# A nanobody interface with CoxG

The target was the bacterial protein CoxG, carbon monoxide dehydrogenase subunit G.

Target sequence: MEIEKTLAFAAPPTRIWALLLDPEVMGGCVPGMQSIEVVSPTEYKALMAVKIAFVSAKFRLRTTILEQRAPCYLRCEGTGEDASVASSLKQQSEMFLTEQADGGTQLRVKVRVDVLGRLGSFGLSIMKTKADRMWDEFGQKLADRIESQQATPVEPVAPETAPTPPALPLAEPGAVQPGLPERPSSAIGAEAAPLRSEKIGWGPRLLRALAKHGAPIGERHIRIELVRNGATVTVHLPMEAAGECAALLRDCLRATTKESA

Starting nanobody sequence: QVQLVESGGGVVQAGGSLRLSCAASGSSFRILGMAWYRQAPGNVRRLVAAIHYIFDRTNYEDSVRGRFTISRDNAENTVSLQMNSLKPEDTAIYYCNVQYYDEEDEEIGDSWGQGTQVTVSS

Computed backbone of the complex, before any changes:
Amino acid sequence: MEIEKTLAFAAPPTRIWALLLDPEVMGGCVPGMQSIEVVSPTEYKALMAVKIAFVSAKFRLRTTILEQRAPCYLRCEGTGEDASVASSLKQQSEMFLTEQADGGTQLRVKVRVDVLGRLGSFGLSIMKTKADRMWDEFGQKLADRIESQQATPVEPVAPETAPTPPALPLAEPGAVQPGLPERPSSAIGAEAAPLRSEKIGWGPRLLRALAKHGAPIGERHIRIELVRNGATVTVHLPMEAAGECAALLRDCLRATTKESA
Amino acid sequence: QVQLVESGGGVVQAGGSLRLSCAASGSSFRILGMAWYRQAPGNVRRLVAAIHYIFDRTNYEDSVRGRFTISRDNAENTVSLQMNSLKPEDTAIYYCNVQYYDEEDEEIGDSWGQGTQVTVSS
């Protein structure tokens, strides 16, 4: 099954790229996303609930980044399975970000999905209809997130990071793109100002720490787990990232105290 | 739009049985699944039983498992709920729900019945 979807956003490609890399953003925008686990700079696991006709599938997804050219191109592949509905999927996805004349972004997504097993028995038209709806919902939620963030400064793109595509069971690529920046910007005389509470950018900060220090090796590591909008986002980091994690937690606690008041 | 007609509710003594029926009608649709929900006074509507047309599987709330049986008749586009060994706790308004594919509009939709009262007296 092949799907091509085009979405438009009122923000520049570097901003859209950063949002697509943020597992908190993707966890809140992708329909049915229950958890995202950042395993390495190129490997993501997710749990995604899909409901059709009183069938509730919970796909265990694994997504691998094959190629990225920030901020304009991403290629991923992934697999998913749910034994309770005796179904599996394979997906290959490409994402293209193009700057529009008004400074906005066109996101074009091409997805190839093979659905095997009992969910495939719904037929192509039903699966495409469901997938199209899920893409529209994703686009709307991401657009809403961008509008709420335009009331505050957005952290500038510094690291080269890839969007996080979720592998979707029904040809619904909510592309949860793991962030795998090569390096942060090298020549910076100006650090970004601290973000407001809603825009602390903890996702990009965790991904930058992961890119800087690499994925954890062995069992001794830091696990950051955040719950937003019913989705759990988990990032695994090596102990070398403890300083970055502590700074992030302090900033989150300070911001939370101010919002609660 | 798919319309639902429910029947079979009523009053019964504890330990008795009832059979609910729900018929779906409309044009150019495929049933994907049908379910029964119930709403007791002062409570939210909860799933009782569902039947998945593609997987040919049934699902039951724990409190009714072994007592209730959901079944379908594809020729009549009808789902039934056989309720045995009824308890006063089963007293509720029972609602039929259908999820379907509208072939003309190429959309997935759902419809609810009006509800049928089931009362189990002790």

The site on CoxG comprised a hydrophobic loop, Ala53 and Phe54, flanked by strand residues Ile52 and Val55, and a helical surface from Arg118 to Arg133. Residues are numbered sequentially along each chain, without an antibody scheme. All structures were computed, so every effect on binding is a prediction rather than a measurement.

Each step modified the baseline, the best design up to that point.

## CDR2 and the target loop

The first step, G33W with H52W, gave a predicted loss. Binder Gly33 had grazed target Ala53 and Phe54, while binder His52 had hydrogen-bonded to the target backbone from Ala53 to Val55. The variant could not be placed reliably; two indole rings may have crowded the loop.

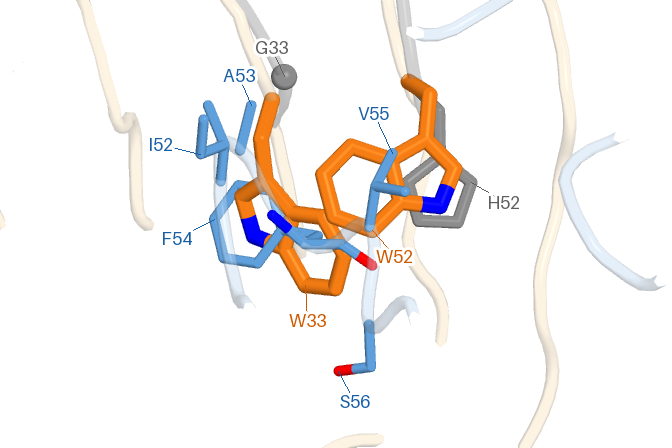
G33W and H52W laid onto the earlier pose near target Ala53, Phe54 and Val55, with old side chains gray, new ones orange and target residues blue. Each close-up shows one of several predicted models, with close polar atoms joined by dashes; some don't hold up in repeat predictions, and the text doesn't count them.

Pairing I54P with F55Y also produced a predicted loss. Binder Ile54 had rested against target Ser121 and Phe122, and binder Phe55 among target Val55, Val85, Arg118, Leu119 and Phe122. No dependable complex emerged, although proline's restricted backbone could have distorted CDR2.

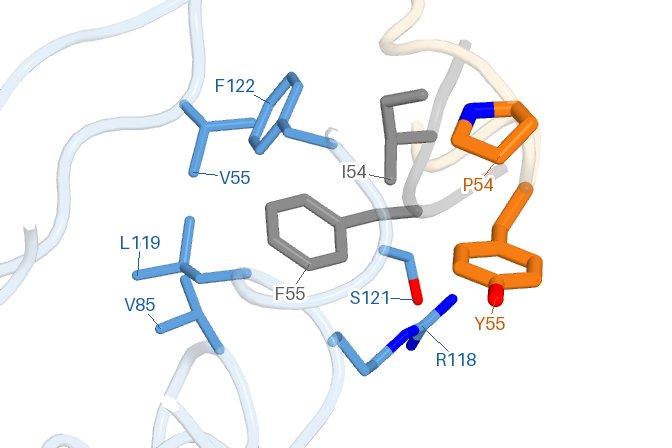
I54P and F55Y laid onto the earlier pose near target Arg118, Ser121 and Phe122.

H52V with G109L brought a large predicted gain and became the baseline. Binder Val52 gave up the histidine's hydrogen bonds but stayed against target Phe54 and Val55, suggesting that a compact nonpolar group suited this patch. Binder position 109 made no persistent target contact before or after, yet neither replacement was tested alone, so the credit belonged to the pair.

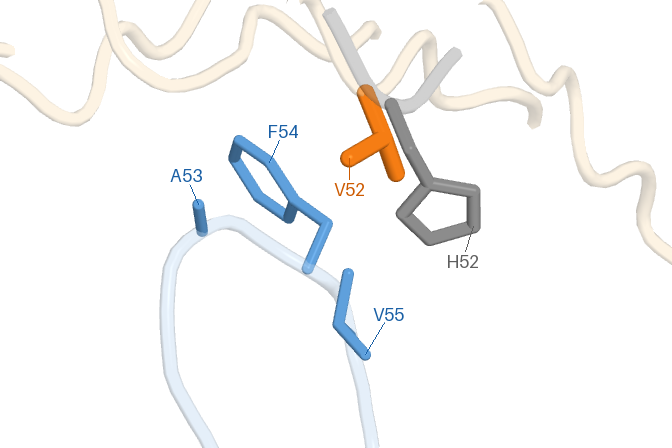
H52V beside target Ala53, Phe54 and Val55.

## Around target Phe54

A large predicted loss followed A35I with R57K. Binder Ala35 had touched target Phe54, and binder Arg57 had hydrogen-bonded to the backbone of target Ser84. The new arrangement was uncertain, but isoleucine may have been too bulky beside the aromatic ring.

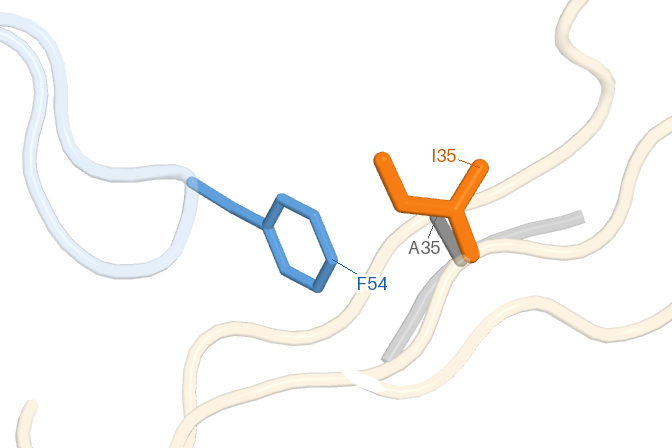
A35I beside target Phe54.

A35V with N59H led to a predicted loss. Binder Val35 still met target Phe54, whereas binder His59 lost the asparagine's glancing contact with it. Binder Arg30 gained a hydrogen bond to the target Phe122 backbone, but binder Leu32, Ala50 and Val52 separated from target Ile126, Phe54 and Val55, respectively. Even modest enlargement at position 35 may therefore have displaced neighboring packing.

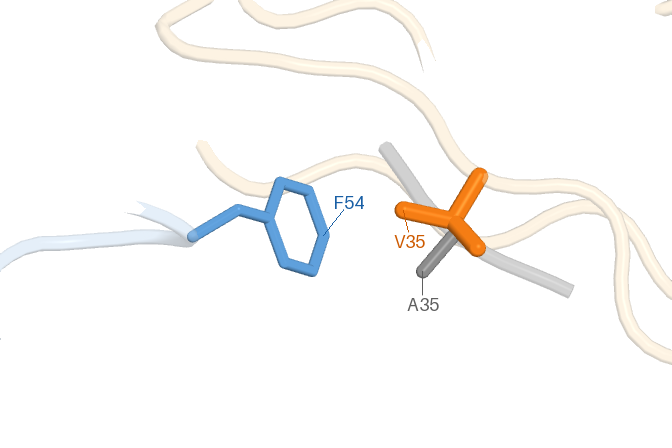
A35V beside target Phe54.

## CDR1, CDR3 and the helical surface

For R30Y with M34V, the result was a predicted loss. Binder Tyr30 settled against target Ile126, where arginine had only brushed that residue and target Phe122. Binder position 34 remained at the fringe of target Phe54. These contacts did not explain the loss.

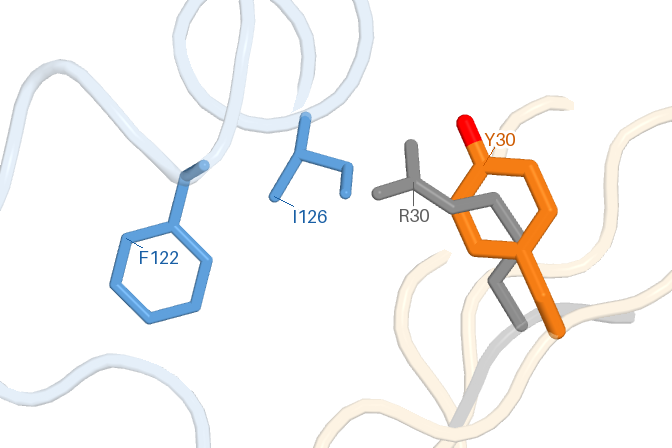
R30Y near target Phe122 and Ile126.

Y101N with E106Q likewise gave a predicted loss. Binder Tyr101 had spanned target Ser125, Ile126 and Thr129, but asparagine reached only Ile126; binder position 106 stayed peripheral. Binder Ile108 shifted from target Thr129 and Lys130 to Ile126, and binder Arg30 gained a hydrogen bond to the target Phe122 backbone. A short amide plausibly covered the helix less well than a broad ring.

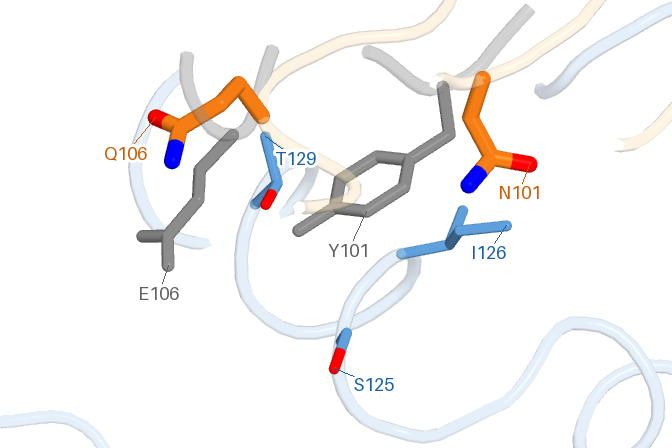
Y101N and E106Q near target Ser125, Ile126 and Thr129.

Combining L32F with E106Y caused a large predicted loss. Binder Leu32 had bridged the target's loop and helical surface through Ala53, Phe122 and Ile126, while binder Glu106 had skimmed target Thr129 and Arg133. With no trustworthy placement for the variant, crowding by the new rings remained a conjecture.

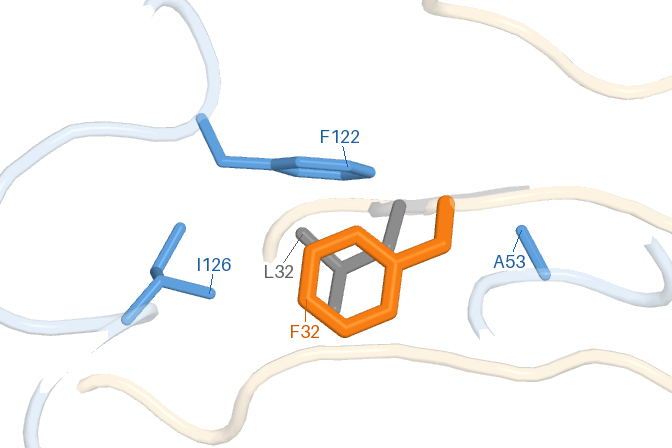
L32F among target Ala53, Phe122 and Ile126.

L32W with E107Q also incurred a large predicted loss. Binder Trp32 kept the leucine's partners and added target Ile52, while contacts rearranged at binder Ile54, Phe55 and Ile108. Neutral Gln107 lost the salt bridge that binder Glu107 had formed with target Arg133. Either the bulk or the missing charge could have outweighed the added packing.

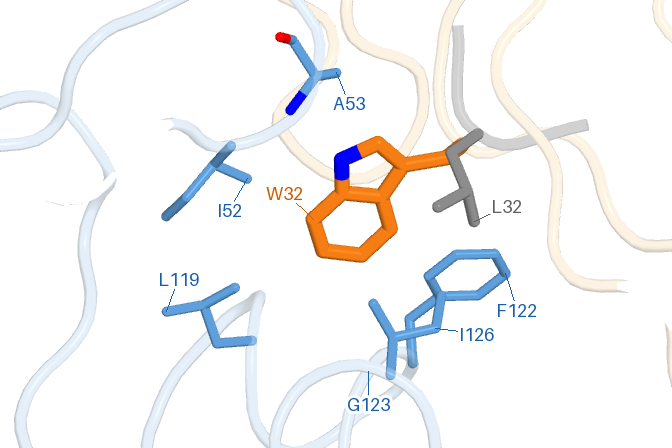
L32W among target Ile52, Ala53, Phe122 and Ile126.

## The CDR2 loop and its surroundings

R57S alone yielded a predicted gain and was carried forward. The hydrogen bond from binder Arg57 to the target Ser84 backbone disappeared, and serine formed no lasting contact, so the contacts offered no direct explanation. Removing a long, positively charged side chain near target Arg118 may have eased repulsion.

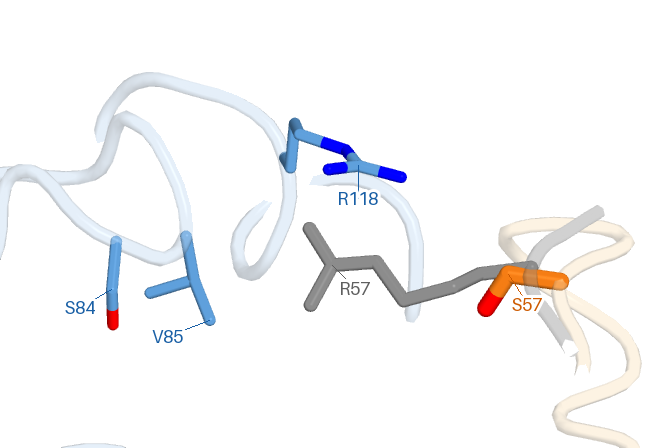
R57S near target Ser84, Val85 and Arg118.

Against this baseline, V52F with F55M showed a large predicted loss. Binder Val52 had lain against target Phe54 and Val55, and binder Phe55 against target Val55 and Arg118. The variant's position was unresolved, as with the earlier tryptophan at binder position 52, hinting at too little room there for a large ring.

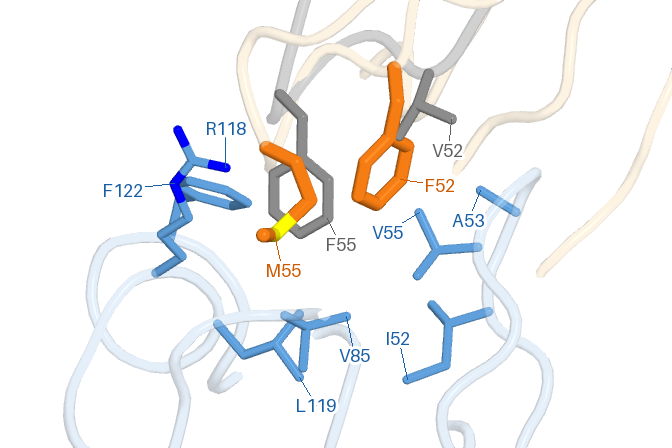
V52F and F55M near target Ala53, Val55, Arg118 and Phe122.

I54H with I108Y resulted in a large predicted loss. Binder His54 retained packing with target Ser121 and Phe122 and added hydrogen bonding to Ser121. Binder Tyr108 kept target Lys130 but exchanged Thr129 for Ile52. The new bonds may not have repaid the cost of stripping water from histidine, or tyrosine may have fitted the helix poorly.

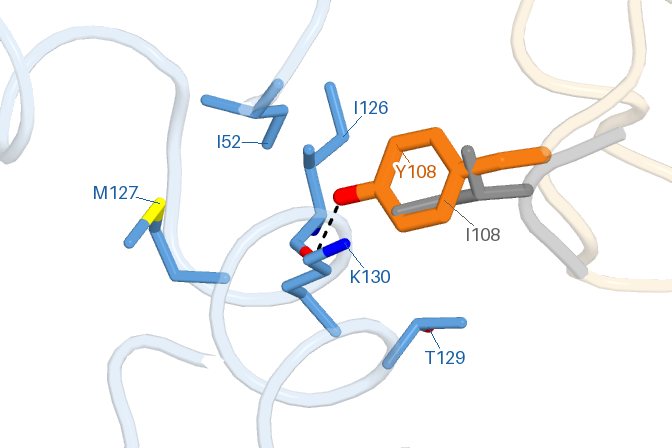
I108Y near target Ile52, Thr129 and Lys130.

Another large predicted loss came from V52M with I54P. Binder Met52 extended its reach to target Ala53 and Phe122, but binder Pro54 abandoned target Ser121 and Phe122. Binder Phe55 also moved from target Val55 and Arg118 to Ser121. Both proline variants had now fared poorly, consistent with a distorted CDR2, although neither isolated that replacement.

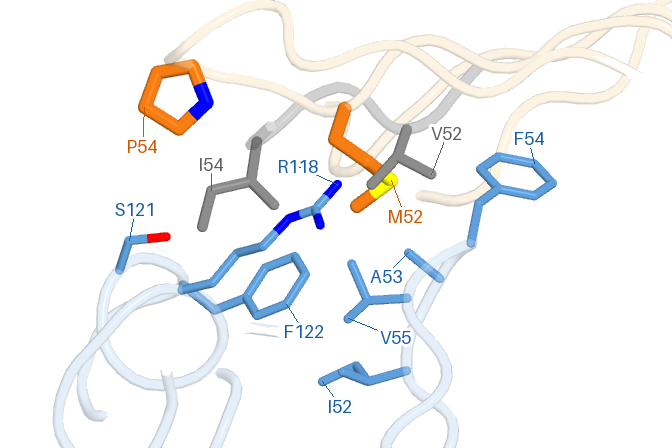
V52M and I54P near target Ala53, Val55, Ser121 and Phe122.

## CDR3 and the polar residues of the site

On its own, Y101S produced a large predicted loss. In this baseline binder Tyr101 touched target Ile126 and Thr129; serine kept only Ile126, and binder Leu32 lost its hold on that residue. New hydrogen bonds from binder Glu106 to target Ser125 and from the binder Ile108 backbone to target Arg133 did not compensate. The ring thus appeared to cover the helix and support adjacent packing.

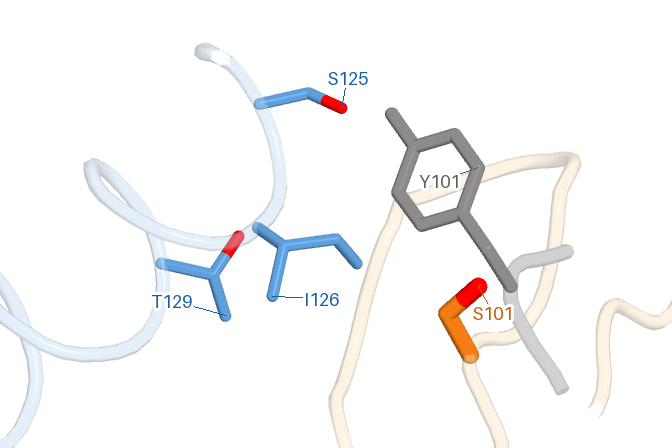
Y101S beside target Ser125, Ile126 and Thr129.

Q99W with Y101N registered a large predicted loss. Binder Gln99 had hydrogen-bonded to the target Ala53 backbone and leaned on target Phe54. No reliable geometry was obtained, but tryptophan probably could not reproduce that bond, and the binder again lacked its tyrosine over target Ile126 and Thr129.

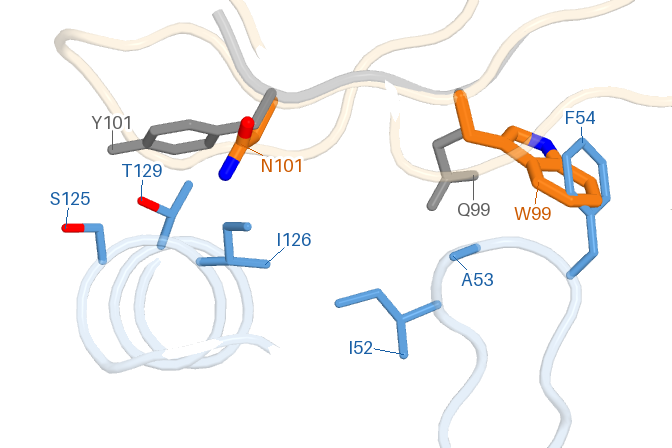
Q99W and Y101N laid onto the earlier pose near target Ala53, Phe54, Ile126 and Thr129.

E107D left predicted binding essentially unchanged and was not retained. Binder Asp107 preserved the salt bridge to target Arg133, suggesting that a shorter side chain sufficed if it kept the charge.

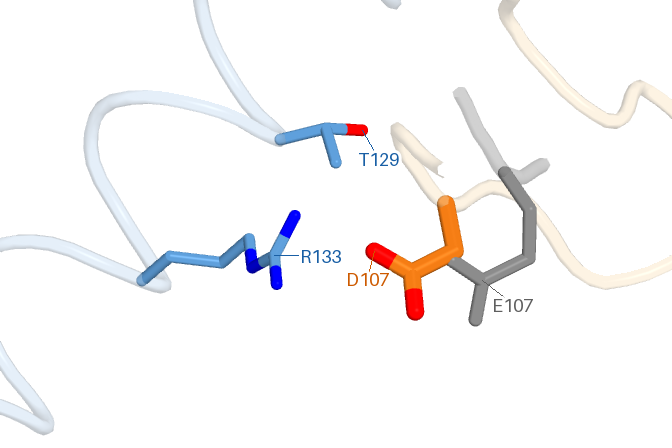
E107D near target Thr129 and Arg133.

F55D with I108L delivered a predicted gain, and both were kept. Binder Asp55 traded packing against target Val55 and Arg118 for a salt bridge to Arg118, which also acquired packing from binder Ile54 and a hydrogen bond from binder Ser57. Binder Leu108 maintained the contacts with target Thr129 and Lys130. The network around the arginine was a plausible cause, but leucine's contribution could not be separated.

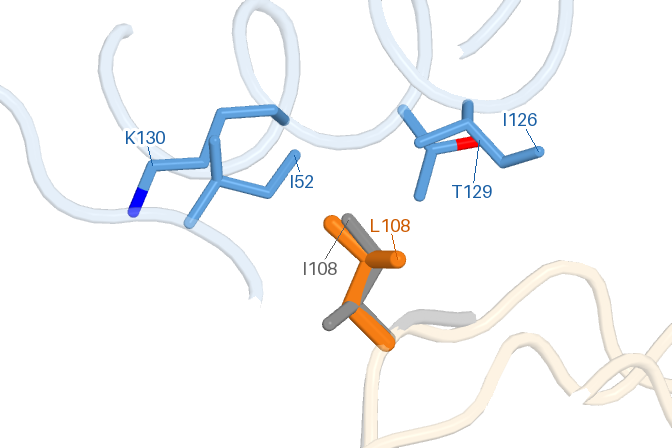
I108L near target Ile126, Thr129 and Lys130.

## What CoxG favored in a binder

The best design carried H52V, F55D, R57S, I108L and G109L, and showed a large predicted gain over the start with a confidently modeled interface.

Final sequence: QVQLVESGGGVVQAGGSLRLSCAASGSSFRILGMAWYRQAPGNVRRLVAAIVYIDDSTNYEDSVRGRFTISRDNAENTVSLQMNSLKPEDTAIYYCNVQYYDEEDEELLDSWGQGTQVTVSS

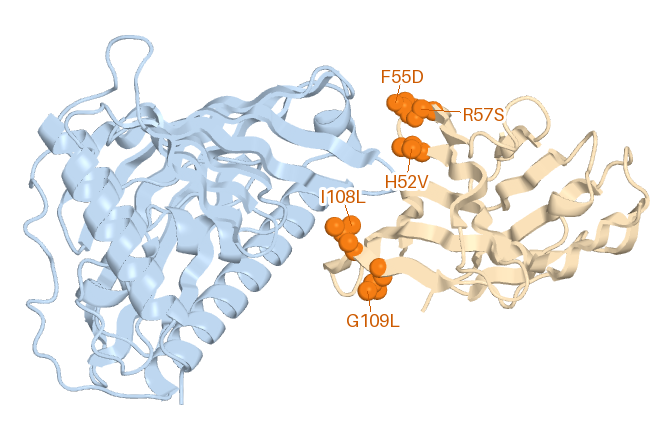
The final complex, with CoxG pale blue, the nanobody pale orange and side chains that differ from the start as orange spheres.

At the target loop, the predictions favored a close, mostly nonpolar fit. Binder Ala35, Ala50, Val52 and framework Tyr37 surrounded target Phe54, while binder Gln99 hydrogen-bonded to the loop backbone. Along the helical surface, they favored aliphatic side chains at binder positions 32, 54 and 108, and tyrosine at 101. Acidic residues complemented the two ends: binder Asp55, assisted by the small polar Ser57, faced target Arg118, and either glutamate or aspartate at binder position 107 faced target Arg133.

The predictions argued most directly against shrinking binder Tyr101. Paired replacements also cautioned against added bulk at binder positions 32, 35, 52 and 99, proline or histidine at 54, and loss of charge at 107. Additional contacts alone were a poor guide to predicted binding, particularly when they came at the expense of neighboring packing.